Engineer: I have two sequences, the target's and the starting binder's. The target is the small subunit of exodeoxyribonuclease 7 from Desulfuromonadales, possibly one domain of it.
Target: MAKQANFETALHTLEEVVDSLENADLSLEDALSTFEQGVASAVRCQKLLQKVETQVEILLKKQDKTFTTEKFQE
Starting binder, a 94-residue minibinder: HKLKRFLKRQLRNFKKFIKVLKKDSKTNNKIIKIIEELIEAMEEYLGYDDKESEDARKKKKEIKKLEKKLDKNKKKAKKLRKEEKKLLKLILNQ

Predicted starting complex, target first:
């Protein structure tokens, strides 16, 4: 599973929303729909980065565990 | 006019959010790389019979440099995460 690809896809979607809202001549209905898509993509981006932070915490625990395995001292 | 101002404000918030997200992603990737380098260096250090040898002391110095770099990037990521939460709150509450 490509977790980084999921974040890049969600980020790309958010960038497309910005481009549409900025450059397209949208009806009110289309502008509101596009905005709602942007909100969903922003929430998804945040959730995906939260997963990366969890992965970082797992790696930090692994690093700490490696250091504490030194038991050869008297 | 209210709606147009609302959409302009949200567009500005989305642009800021994208910039912070890109920086946070880069910082987290850097942190992961540093941790991987740290684990390798620590395993190498633990493998030396003489922890006071020149090779062991050199490796310990490398570990200290990596720990400092890790701390710097962890602080940066924490600041970026705070800004992300602030911006998302603005996006959701307007």
């Amino acid at each position: 599973m490509a977790k980084q690809a999921n974040f890049e896809t969600a980020l790309h979607t958010l960038e497309e929303v910005v481009d549409s809202l900025e450059n397209a001549d949208l009806s009110l209905e289309d502008a509101l729909s596009t905005f709602e898509q942007g909100v969903a993509s922003a929430v998804r981006c945040q959730k995906l980065l939260q997963k990366v932070e969890t992965q970082v915490e797992i790696l930090l625990k692994k690093q700490d565990k490696t250091f504490t395995t030194e038991k050869f001292q008297e | 006019h209210k709606l147009k101002r609302f959409l302009k404000r949200q567009l500005r918030n989305f642009k800021k959010f994208i910039k912070v997200l890109k920086k946070d992603s880069k910082t987290n990737n850097k942190i992961i790389k540093i941790i991987e380098e740290l684990i390798e260096a620590m395993e190498e250090y633990l493998g030396y019979d003489d922890k006071e040898s020149e090779d062991a002391r050199k490796k310990k110095k490398e570990i200290k440099k990596l720990e400092k770099k890790l701390d710097k990037n962890k602080k940066k990521a924490k600041k970026l995460r705070k800004e992300e939460k602030k911006l998302l709150k603005l996006i959701l509450n307007q």
Where do they meet?

Analyst: The target's site is almost entirely helical, with Phe67 in a loop. It is a long greasy strip, including Phe7, Leu11, Leu14, Val18, Phe35, Val39, Val56 and Leu59, edged by acids such as Glu15, Glu22 and Glu53. The binder's helix 1 makes most of the contacts: its Leu7, Gln10 and Phe14 meet target Phe35, its Ile18 and Leu21 meet target Leu11, and its Ile32 and Ile35 meet target Leu59. Helix 2 adds a few, notably Leu88 on target Ala42 and Gln46. Every structure and every outcome here is computed, not measured, so whether any of these designs really binds is unknown.

Engineer: The first variant carries p.Lys15His, p.Asn28Lys and p.Leu92Phe. Binder Lys15 lies on target Val18 and pairs with Glu22, Asn28 touches Val52, and Leu92 only grazes Val39 and Val43. What happens?

Analyst: The variant matches the starting design in silico, so the start remains the reference. His15 keeps Val18 and hydrogen-bonds to Glu22, Lys28 reaches Glu53 as well as Val52, and Phe92 still only grazes Val39. A likely reading is that the hydrogen bond stands in for the lost salt bridge, leaving little net change.

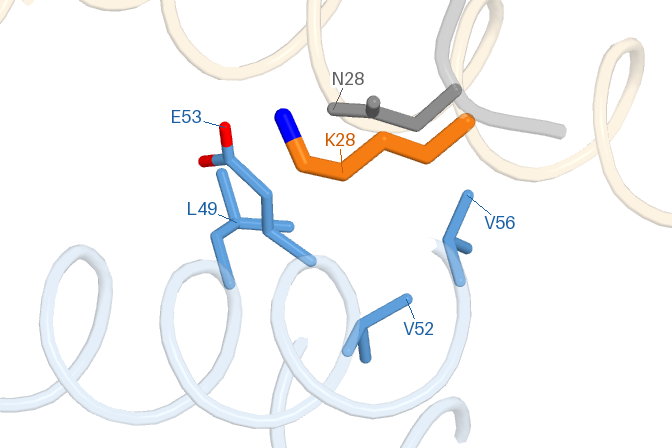
Close-up of p.Asn28Lys near target Leu49, Val52, Glu53 and Val56, with the old side chain gray, the new one orange and the target's residues blue. Here and below, any dashes link polar atoms that lie close in one sampled model; the discussion ignores those that don't recur across predictions.

Engineer: Next, p.Phe14Met and p.Ile31Leu, both on helix 1. Phe14 spreads over target Leu14, Val17, Val18, Leu21, Phe35, Gly38 and Val39, while Ile31 merely skims Val56. Does swapping an aromatic ring for methionine matter?

Analyst: This variant outperforms the start in silico and becomes the reference, carrying both mutations. Met14 touches fewer residues, keeping Phe35, Gly38 and Val39, and Leu31 now rests properly on Val56. Perhaps the slimmer, flexible methionine suits this crowded patch better than a rigid ring, but the two mutations are not separated.

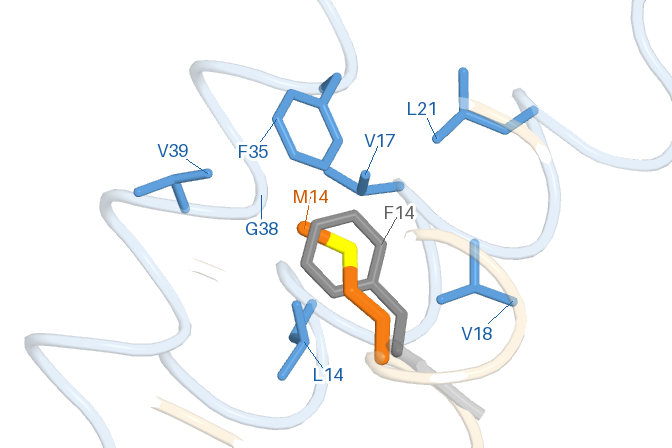
Close-up of p.Phe14Met beside target Leu14, Val17, Val18, Leu21, Phe35, Gly38 and Val39.

Engineer: Now p.Gln10Val and p.Ile18Tyr. In the reference, binder Gln10 lies against target Phe35, and Ile18 sits among Leu11, Leu14, Glu15 and Val18. Can these positions take the new side chains?

Analyst: The pair underperforms the reference in silico by a wide margin, and the reference stands. The prediction no longer settles on one way of docking, so no new contacts can be read for Val10 or Tyr18. Tyrosine is bulkier and more polar than isoleucine, which may suit the greasy pocket around Leu11 and Leu14 poorly, though Val10 could share the blame.

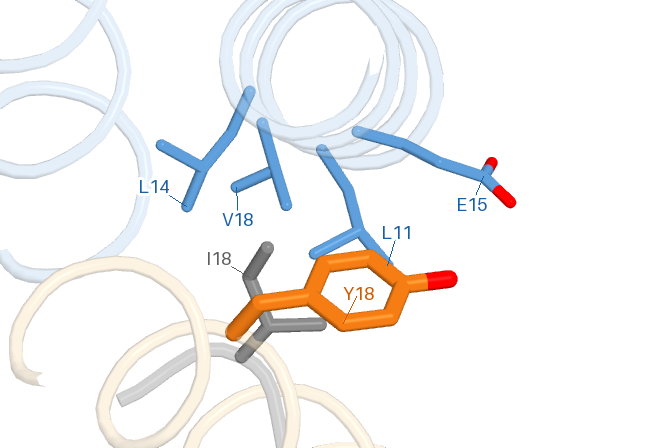
Close-up of p.Ile18Tyr near target Leu11, Leu14, Glu15 and Val18.

Engineer: What of p.Asn29Lys with p.Leu88Phe? Asn29 just brushes target Gln4, and Leu88, on helix 2, covers Ala42 and Gln46.

Analyst: It matches the reference, which is unchanged. Lys29 lies on Gln4 and forms a salt bridge with target Glu8, while Phe88 trades Ala42 for Val43 and keeps Gln46. The added charge pair brings no predicted benefit, and the contacts do not say why.

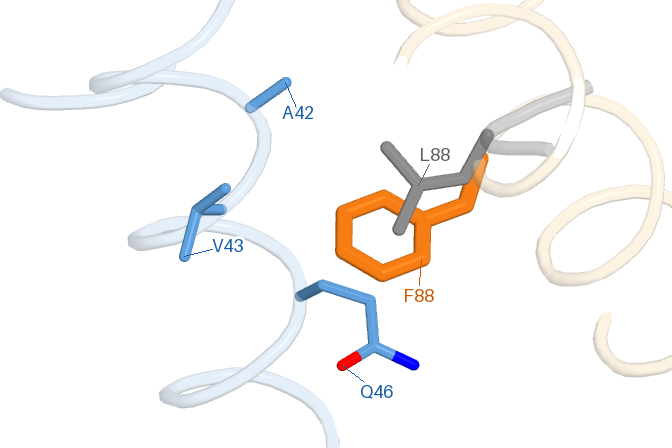
Close-up of p.Leu88Phe beside target Ala42, Val43 and Gln46.

Engineer: Three tryptophans come together next: p.Leu7Trp, p.Gln10Trp and p.Glu36Trp. Leu7 touches target Leu32 and Phe35, Gln10 touches Phe35, and Glu36 is at the margin of Leu59. Does more aromatic surface help?

Analyst: In silico the variant is level with the reference, which stays as it is. Trp7 reaches Leu21, Ala31 and Phe35, Trp10 covers Val17, Leu21 and Phe35, and Trp36 lies on Leu59. Meanwhile Met14 gives up Phe35 and Gly38 for Ala42, and Leu3 loses Leu28. The large rings may gain surface only by displacing neighbours.

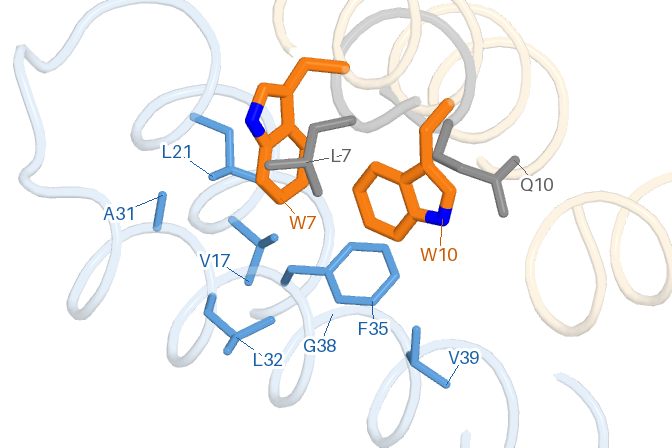
Close-up of p.Leu7Trp and p.Gln10Trp near target Val17, Leu21, Ala31, Leu32, Phe35, Gly38 and Val39.

Engineer: The next variant has p.Gln10His and p.Leu11Pro. Gln10 again faces target Phe35, and its neighbour Leu11 touches Val18, Leu21 and Glu22.

Analyst: It underperforms the reference, so neither mutation is kept. Oddly, His10 and Pro11 retain all of those contacts; the only losses are elsewhere, with Ile18 letting go of Val18. Proline fits poorly within a helix, so a strained helix 1 is a plausible cause that a contact list would miss.

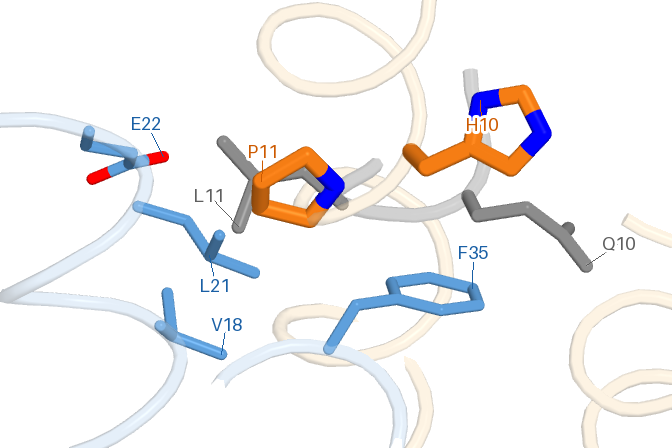
Close-up of p.Leu11Pro and p.Gln10His beside target Val18, Leu21, Glu22 and Phe35.

Engineer: Then p.Met42Gln and p.Arg81Glu. Met42 rests on target Phe67 in the loop, and Arg81, on helix 2, forms a salt bridge with Glu53. The second mutation reverses a charge. How does the pair fare?

Analyst: It outperforms the reference in silico and replaces it, so Gln42 and Glu81 are carried forward. Gln42 keeps Phe67 and adds a hydrogen bond to target Gln63, a sensible match of polar groups. Glu81 now sits near Glu53 with the same charge, which should be unfavourable, so the contacts at 81 do not account for the gain.

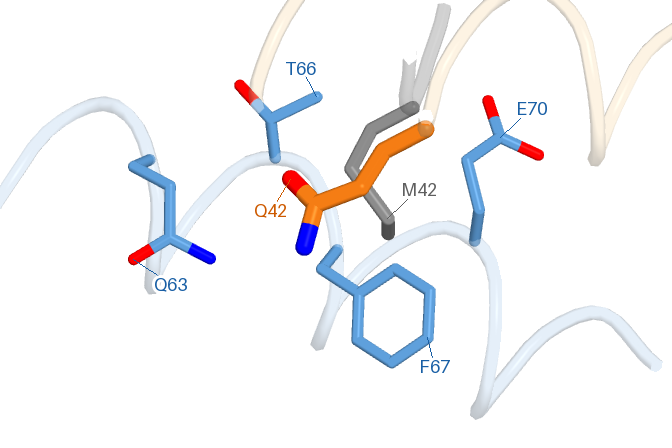
Close-up of p.Met42Gln near target Gln63, Thr66, Phe67 and Glu70.

Engineer: Next, p.Leu7Val trims the side chain on target Phe35, and p.Ile32Tyr enlarges the one on Val56 and Leu59. Is either size change tolerated?

Analyst: Together they underperform, and the reference holds. Val7 has no lasting contact with the target, and Tyr32 keeps Leu59 but loses Val56. Valine is probably too short to reach Phe35, though the tyrosine may contribute to the loss too.

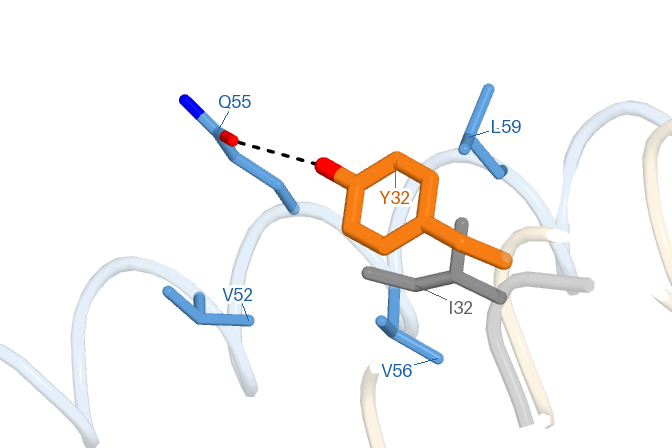
Close-up of p.Ile32Tyr beside target Val52, Gln55, Val56 and Leu59.

Engineer: What about p.Leu46Ala with p.Glu81Leu? Leu46, late in helix 1, touches target Glu70, and Glu81 is the acid sitting by Glu53.

Analyst: The outcome is a tie in silico, and the reference does not change. Ala46 makes no lasting contact and Leu81 only grazes Glu53. Removing the like charge brings no visible gain, so both spots may matter little, unless two effects cancel.

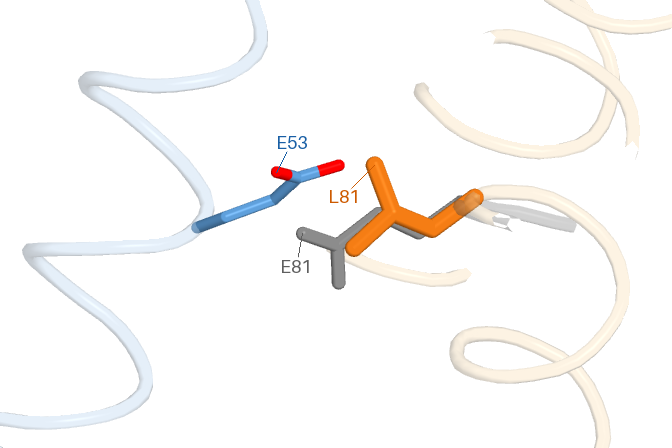
Close-up of p.Glu81Leu near target Glu53.

Engineer: Position 46 comes up again, with p.Leu46Met, alongside p.Leu70Val. Leu46 still touches target Glu70, and Leu70 on helix 2 meets Leu60.

Analyst: Again the variant performs on a par with the reference, which is retained. Met46 skims Phe67 instead of resting on Glu70, and Val70 hardly reaches Leu60. Both contacts weaken without a predicted cost, which suggests that they lie at the edge of the interface.

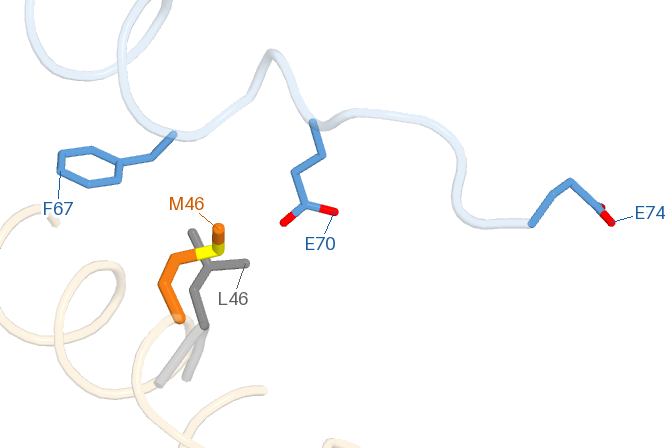
Close-up of p.Leu46Met beside target Phe67, Glu70 and Glu74.

Engineer: Now p.Met14Trp puts a ring back at position 14, and p.Leu21Asn comes with it. Met14 covers target Phe35, Gly38 and Val39; Leu21 meets Phe7 and Cys45.

Analyst: The variant underperforms, so Met14 and Leu21 stay in the reference. Trp14 touches everything Met14 does plus Leu14, Val17, Val18 and Leu21, yet that wider contact does not rescue the design. Asn21 keeps Phe7 but loses Cys45. A polar asparagine in a greasy spot is a likely handicap, though the tryptophan may be at fault as well.

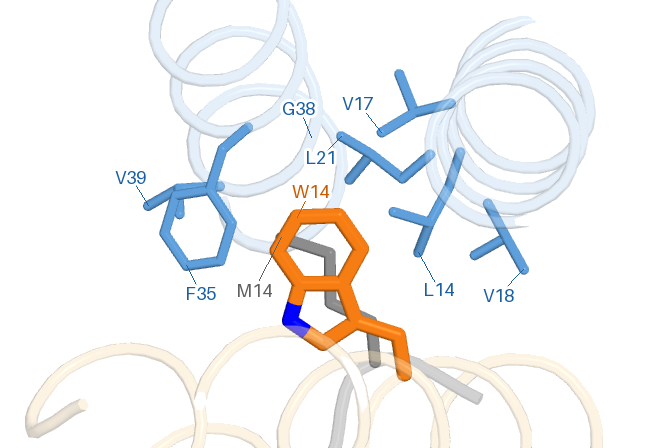
Close-up of p.Met14Trp near target Leu14, Val17, Val18, Leu21, Phe35, Gly38 and Val39.

Engineer: Next come p.Ile18Pro and p.Asp24Glu. Ile18 sits on target Leu11, Leu14 and Glu15, while Asp24 touches Leu49 with its charge uncomfortably close to Glu53.

Analyst: The variant falls far short of the reference in silico, and the reference remains. Pro18 touches only Val18, and Glu24 has no stable partner. Leu7, Asn28 and Glu81 lose contacts too, so the damage spreads. Proline's tendency to break a helix is the likely reason, though Glu24 is not tested alone.

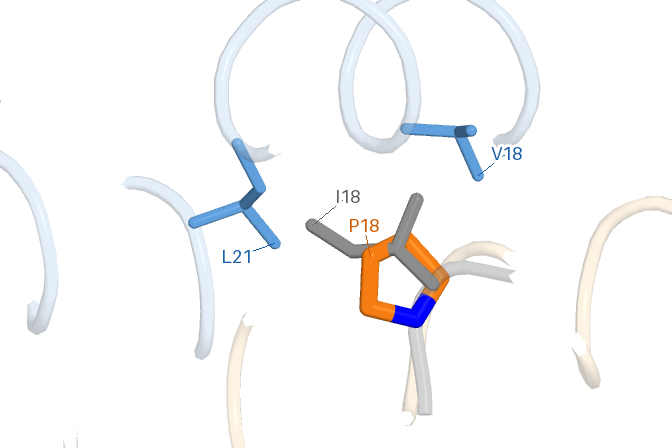
Close-up of p.Ile18Pro near target Val18 and Leu21, with the old binder laid onto the new pose.

Engineer: Then p.Ser25Phe and p.Leu46Asn. Ser25 is a small residue on target Phe7, and Leu46 touches Glu70. Does a big ring at 25 find a home?

Analyst: It finds contacts, but the variant only equals the reference, which is kept. Phe25 covers Gln4, Phe7, Leu49 and Val52, and Asn46 stays on Glu70. Nearby, Gln42 swaps its hydrogen bond from Gln63 to Glu70. Why so much new greasy contact earns nothing is not clear from the structure.

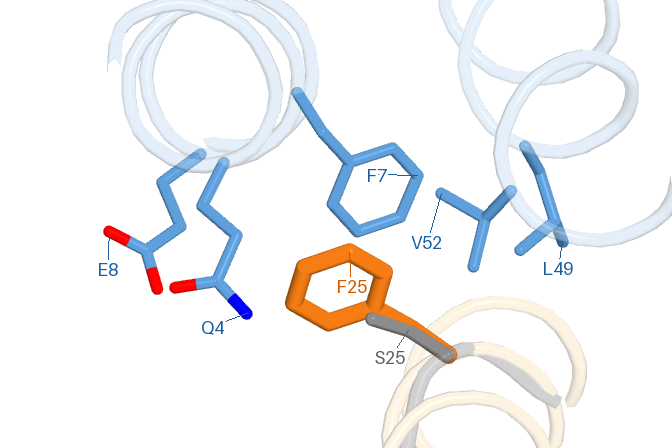
Close-up of p.Ser25Phe beside target Gln4, Phe7, Glu8, Leu49 and Val52.

Engineer: Three mutations next: p.Leu7Lys, p.Phe17Gln and p.Ile39Met. Leu7 meets target Phe35, Phe17 meets Leu14 and Ala42, and Ile39 lies on Lys62 and Gln63.

Analyst: This variant underperforms, and none of the three is adopted. Lys7 leaves Phe35 for Leu21, Gln17 just grazes Ala42, and Met39 keeps both of its partners. The likeliest cause is the polar replacements at 7 and 17, where the target offers mostly greasy surface, but the three are not separated.

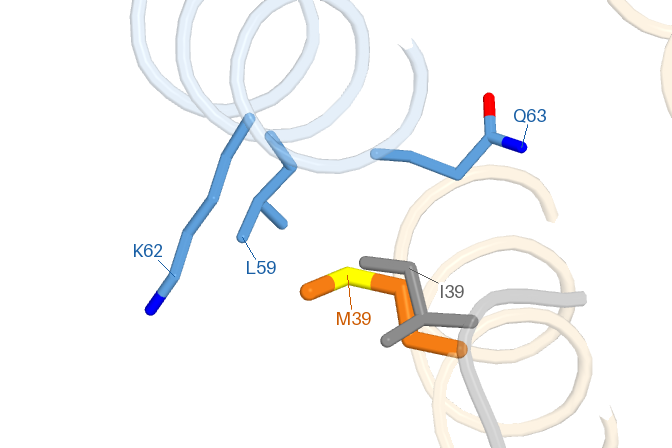
Close-up of p.Ile39Met near target Leu59, Lys62 and Gln63.

Engineer: What about p.Leu11Thr, p.Glu84Arg and p.Lys85Glu? Leu11 touches target Val18, Leu21 and Glu22. On helix 2, Glu84 sits near Glu53 with the same charge, and Lys85 has no stable contact.

Analyst: This one outperforms the reference and takes its place, with all three mutations carried forward. Arg84 forms a salt bridge with Glu53, hydrogen-bonds to Gln46 and rests on Leu49. Thr11 keeps Leu21 and Glu22 but drops Val18, while Glu85 just brushes Gln46 and Gln50. Turning a like-charge clash into an attraction at 84 is the most natural explanation, though no variant isolates it.

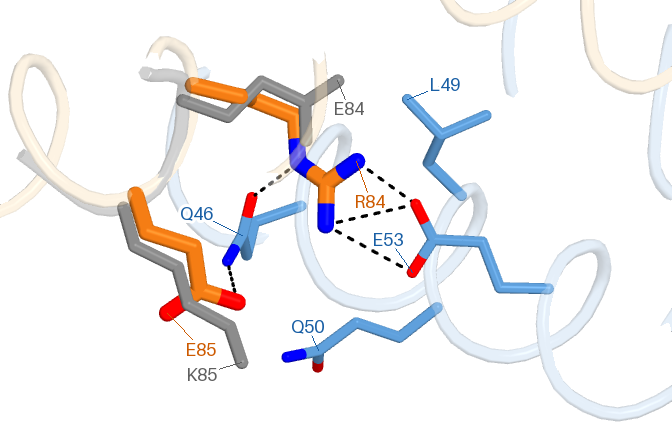
Close-up of p.Glu84Arg and p.Lys85Glu beside target Gln46, Leu49, Gln50 and Glu53.

Engineer: Next, p.Lys4Phe, p.Leu88Val and p.Ile91Leu. Lys4 has no lasting contact, Leu88 covers target Ala42 and Gln46, and Ile91 grazes Phe35 and Val39.

Analyst: The variant and the reference rank about equally in silico, so the reference is unchanged. Phe4 gains Leu28, Val88 keeps only Gln46, and Leu91 grazes Ala42 in addition. Ile18 also loses Leu11. The new contact at 4 may simply offset the small losses elsewhere.

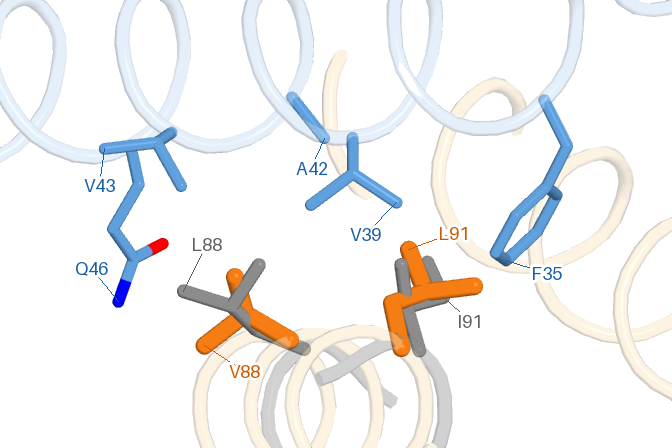
Close-up of p.Leu88Val and p.Ile91Leu near target Phe35, Val39, Ala42, Val43 and Gln46.

Engineer: And p.Leu70Tyr with p.Leu88Met? Leu70 rests on target Leu60, and Leu88 on Ala42 and Gln46.

Analyst: No real difference from the reference, which stays. Tyr70 holds Leu60, and Met88 adds Val43 to its two partners. However, Ile39 loses Lys62 and Leu46 exchanges Phe67 and Lys71 for Glu70, so gains and losses may balance.

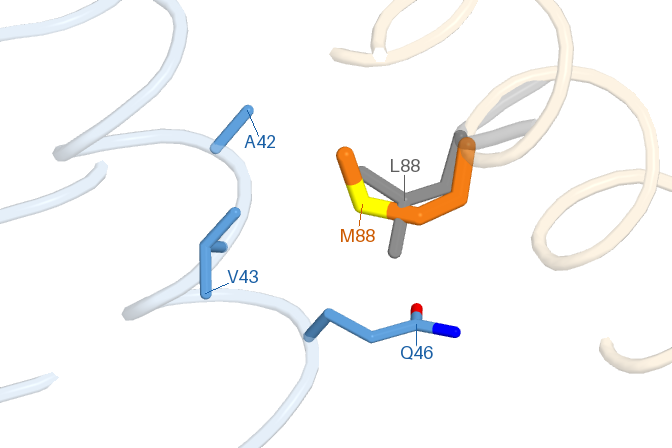
Close-up of p.Leu88Met beside target Ala42, Val43 and Gln46.

Engineer: That is the last variant. Which design is best overall?

Analyst: The variant with Thr11, Arg84 and Glu85, which also carries Met14, Leu31, Gln42 and Glu81 from earlier. It outperforms the starting design by a wide margin in silico, and its predicted interface is confident.
Final binder: HKLKRFLKRQTRNMKKFIKVLKKDSKTNNKLIKIIEELIEAQEEYLGYDDKESEDARKKKKEIKKLEKKLDKNKKKAKKLEKEREKLLKLILNQ

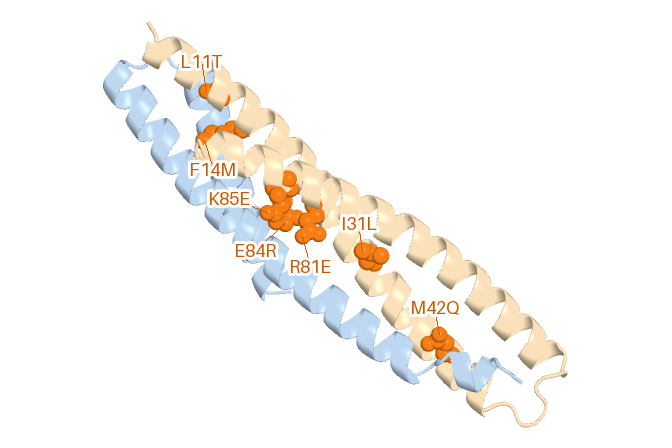
The whole final complex, with the target pale blue, the binder pale orange, and the side chains that differ from the start shown as orange spheres.

Engineer: So what does this target want from a binder?

Analyst: The predictions favor a long helix with a greasy face. Position 18 looks the most sensitive: isoleucine fits among target Leu11, Leu14 and Val18, and both variants that replace it fail badly, though each has a second mutation. Position 7 wants a large greasy side chain for Phe35; tryptophan holds level, while valine and lysine appear only in losing variants. Leucine at 21, phenylalanine at 17 and isoleucine at 32 are also best kept, with the caveat that their replacements were never tested alone. At 14, methionine is favored over both phenylalanine and tryptophan, although the rings touch more of the target.

Engineer: And the polar positions?

Analyst: Arginine at 84 suits target Glu53, and glutamine at 42 suits Gln63 and Phe67; both arrive in improved variants, with company. Lysine at 15 and 22 pairs with Glu22 and Glu15; histidine at 15 does as well, and 22 is untested. Glu81 is a reminder that charge matching does not explain everything. Positions 46, 70 and 88 tolerate every change tried, so they offer little leverage.

Engineer: What should a designer avoid?

Analyst: Proline within helix 1, since both variants containing it lose; polar side chains facing the greasy strip; and the assumption that more contact means a better design. The added rings at 7, 10, 25 and 36 bring no predicted gain.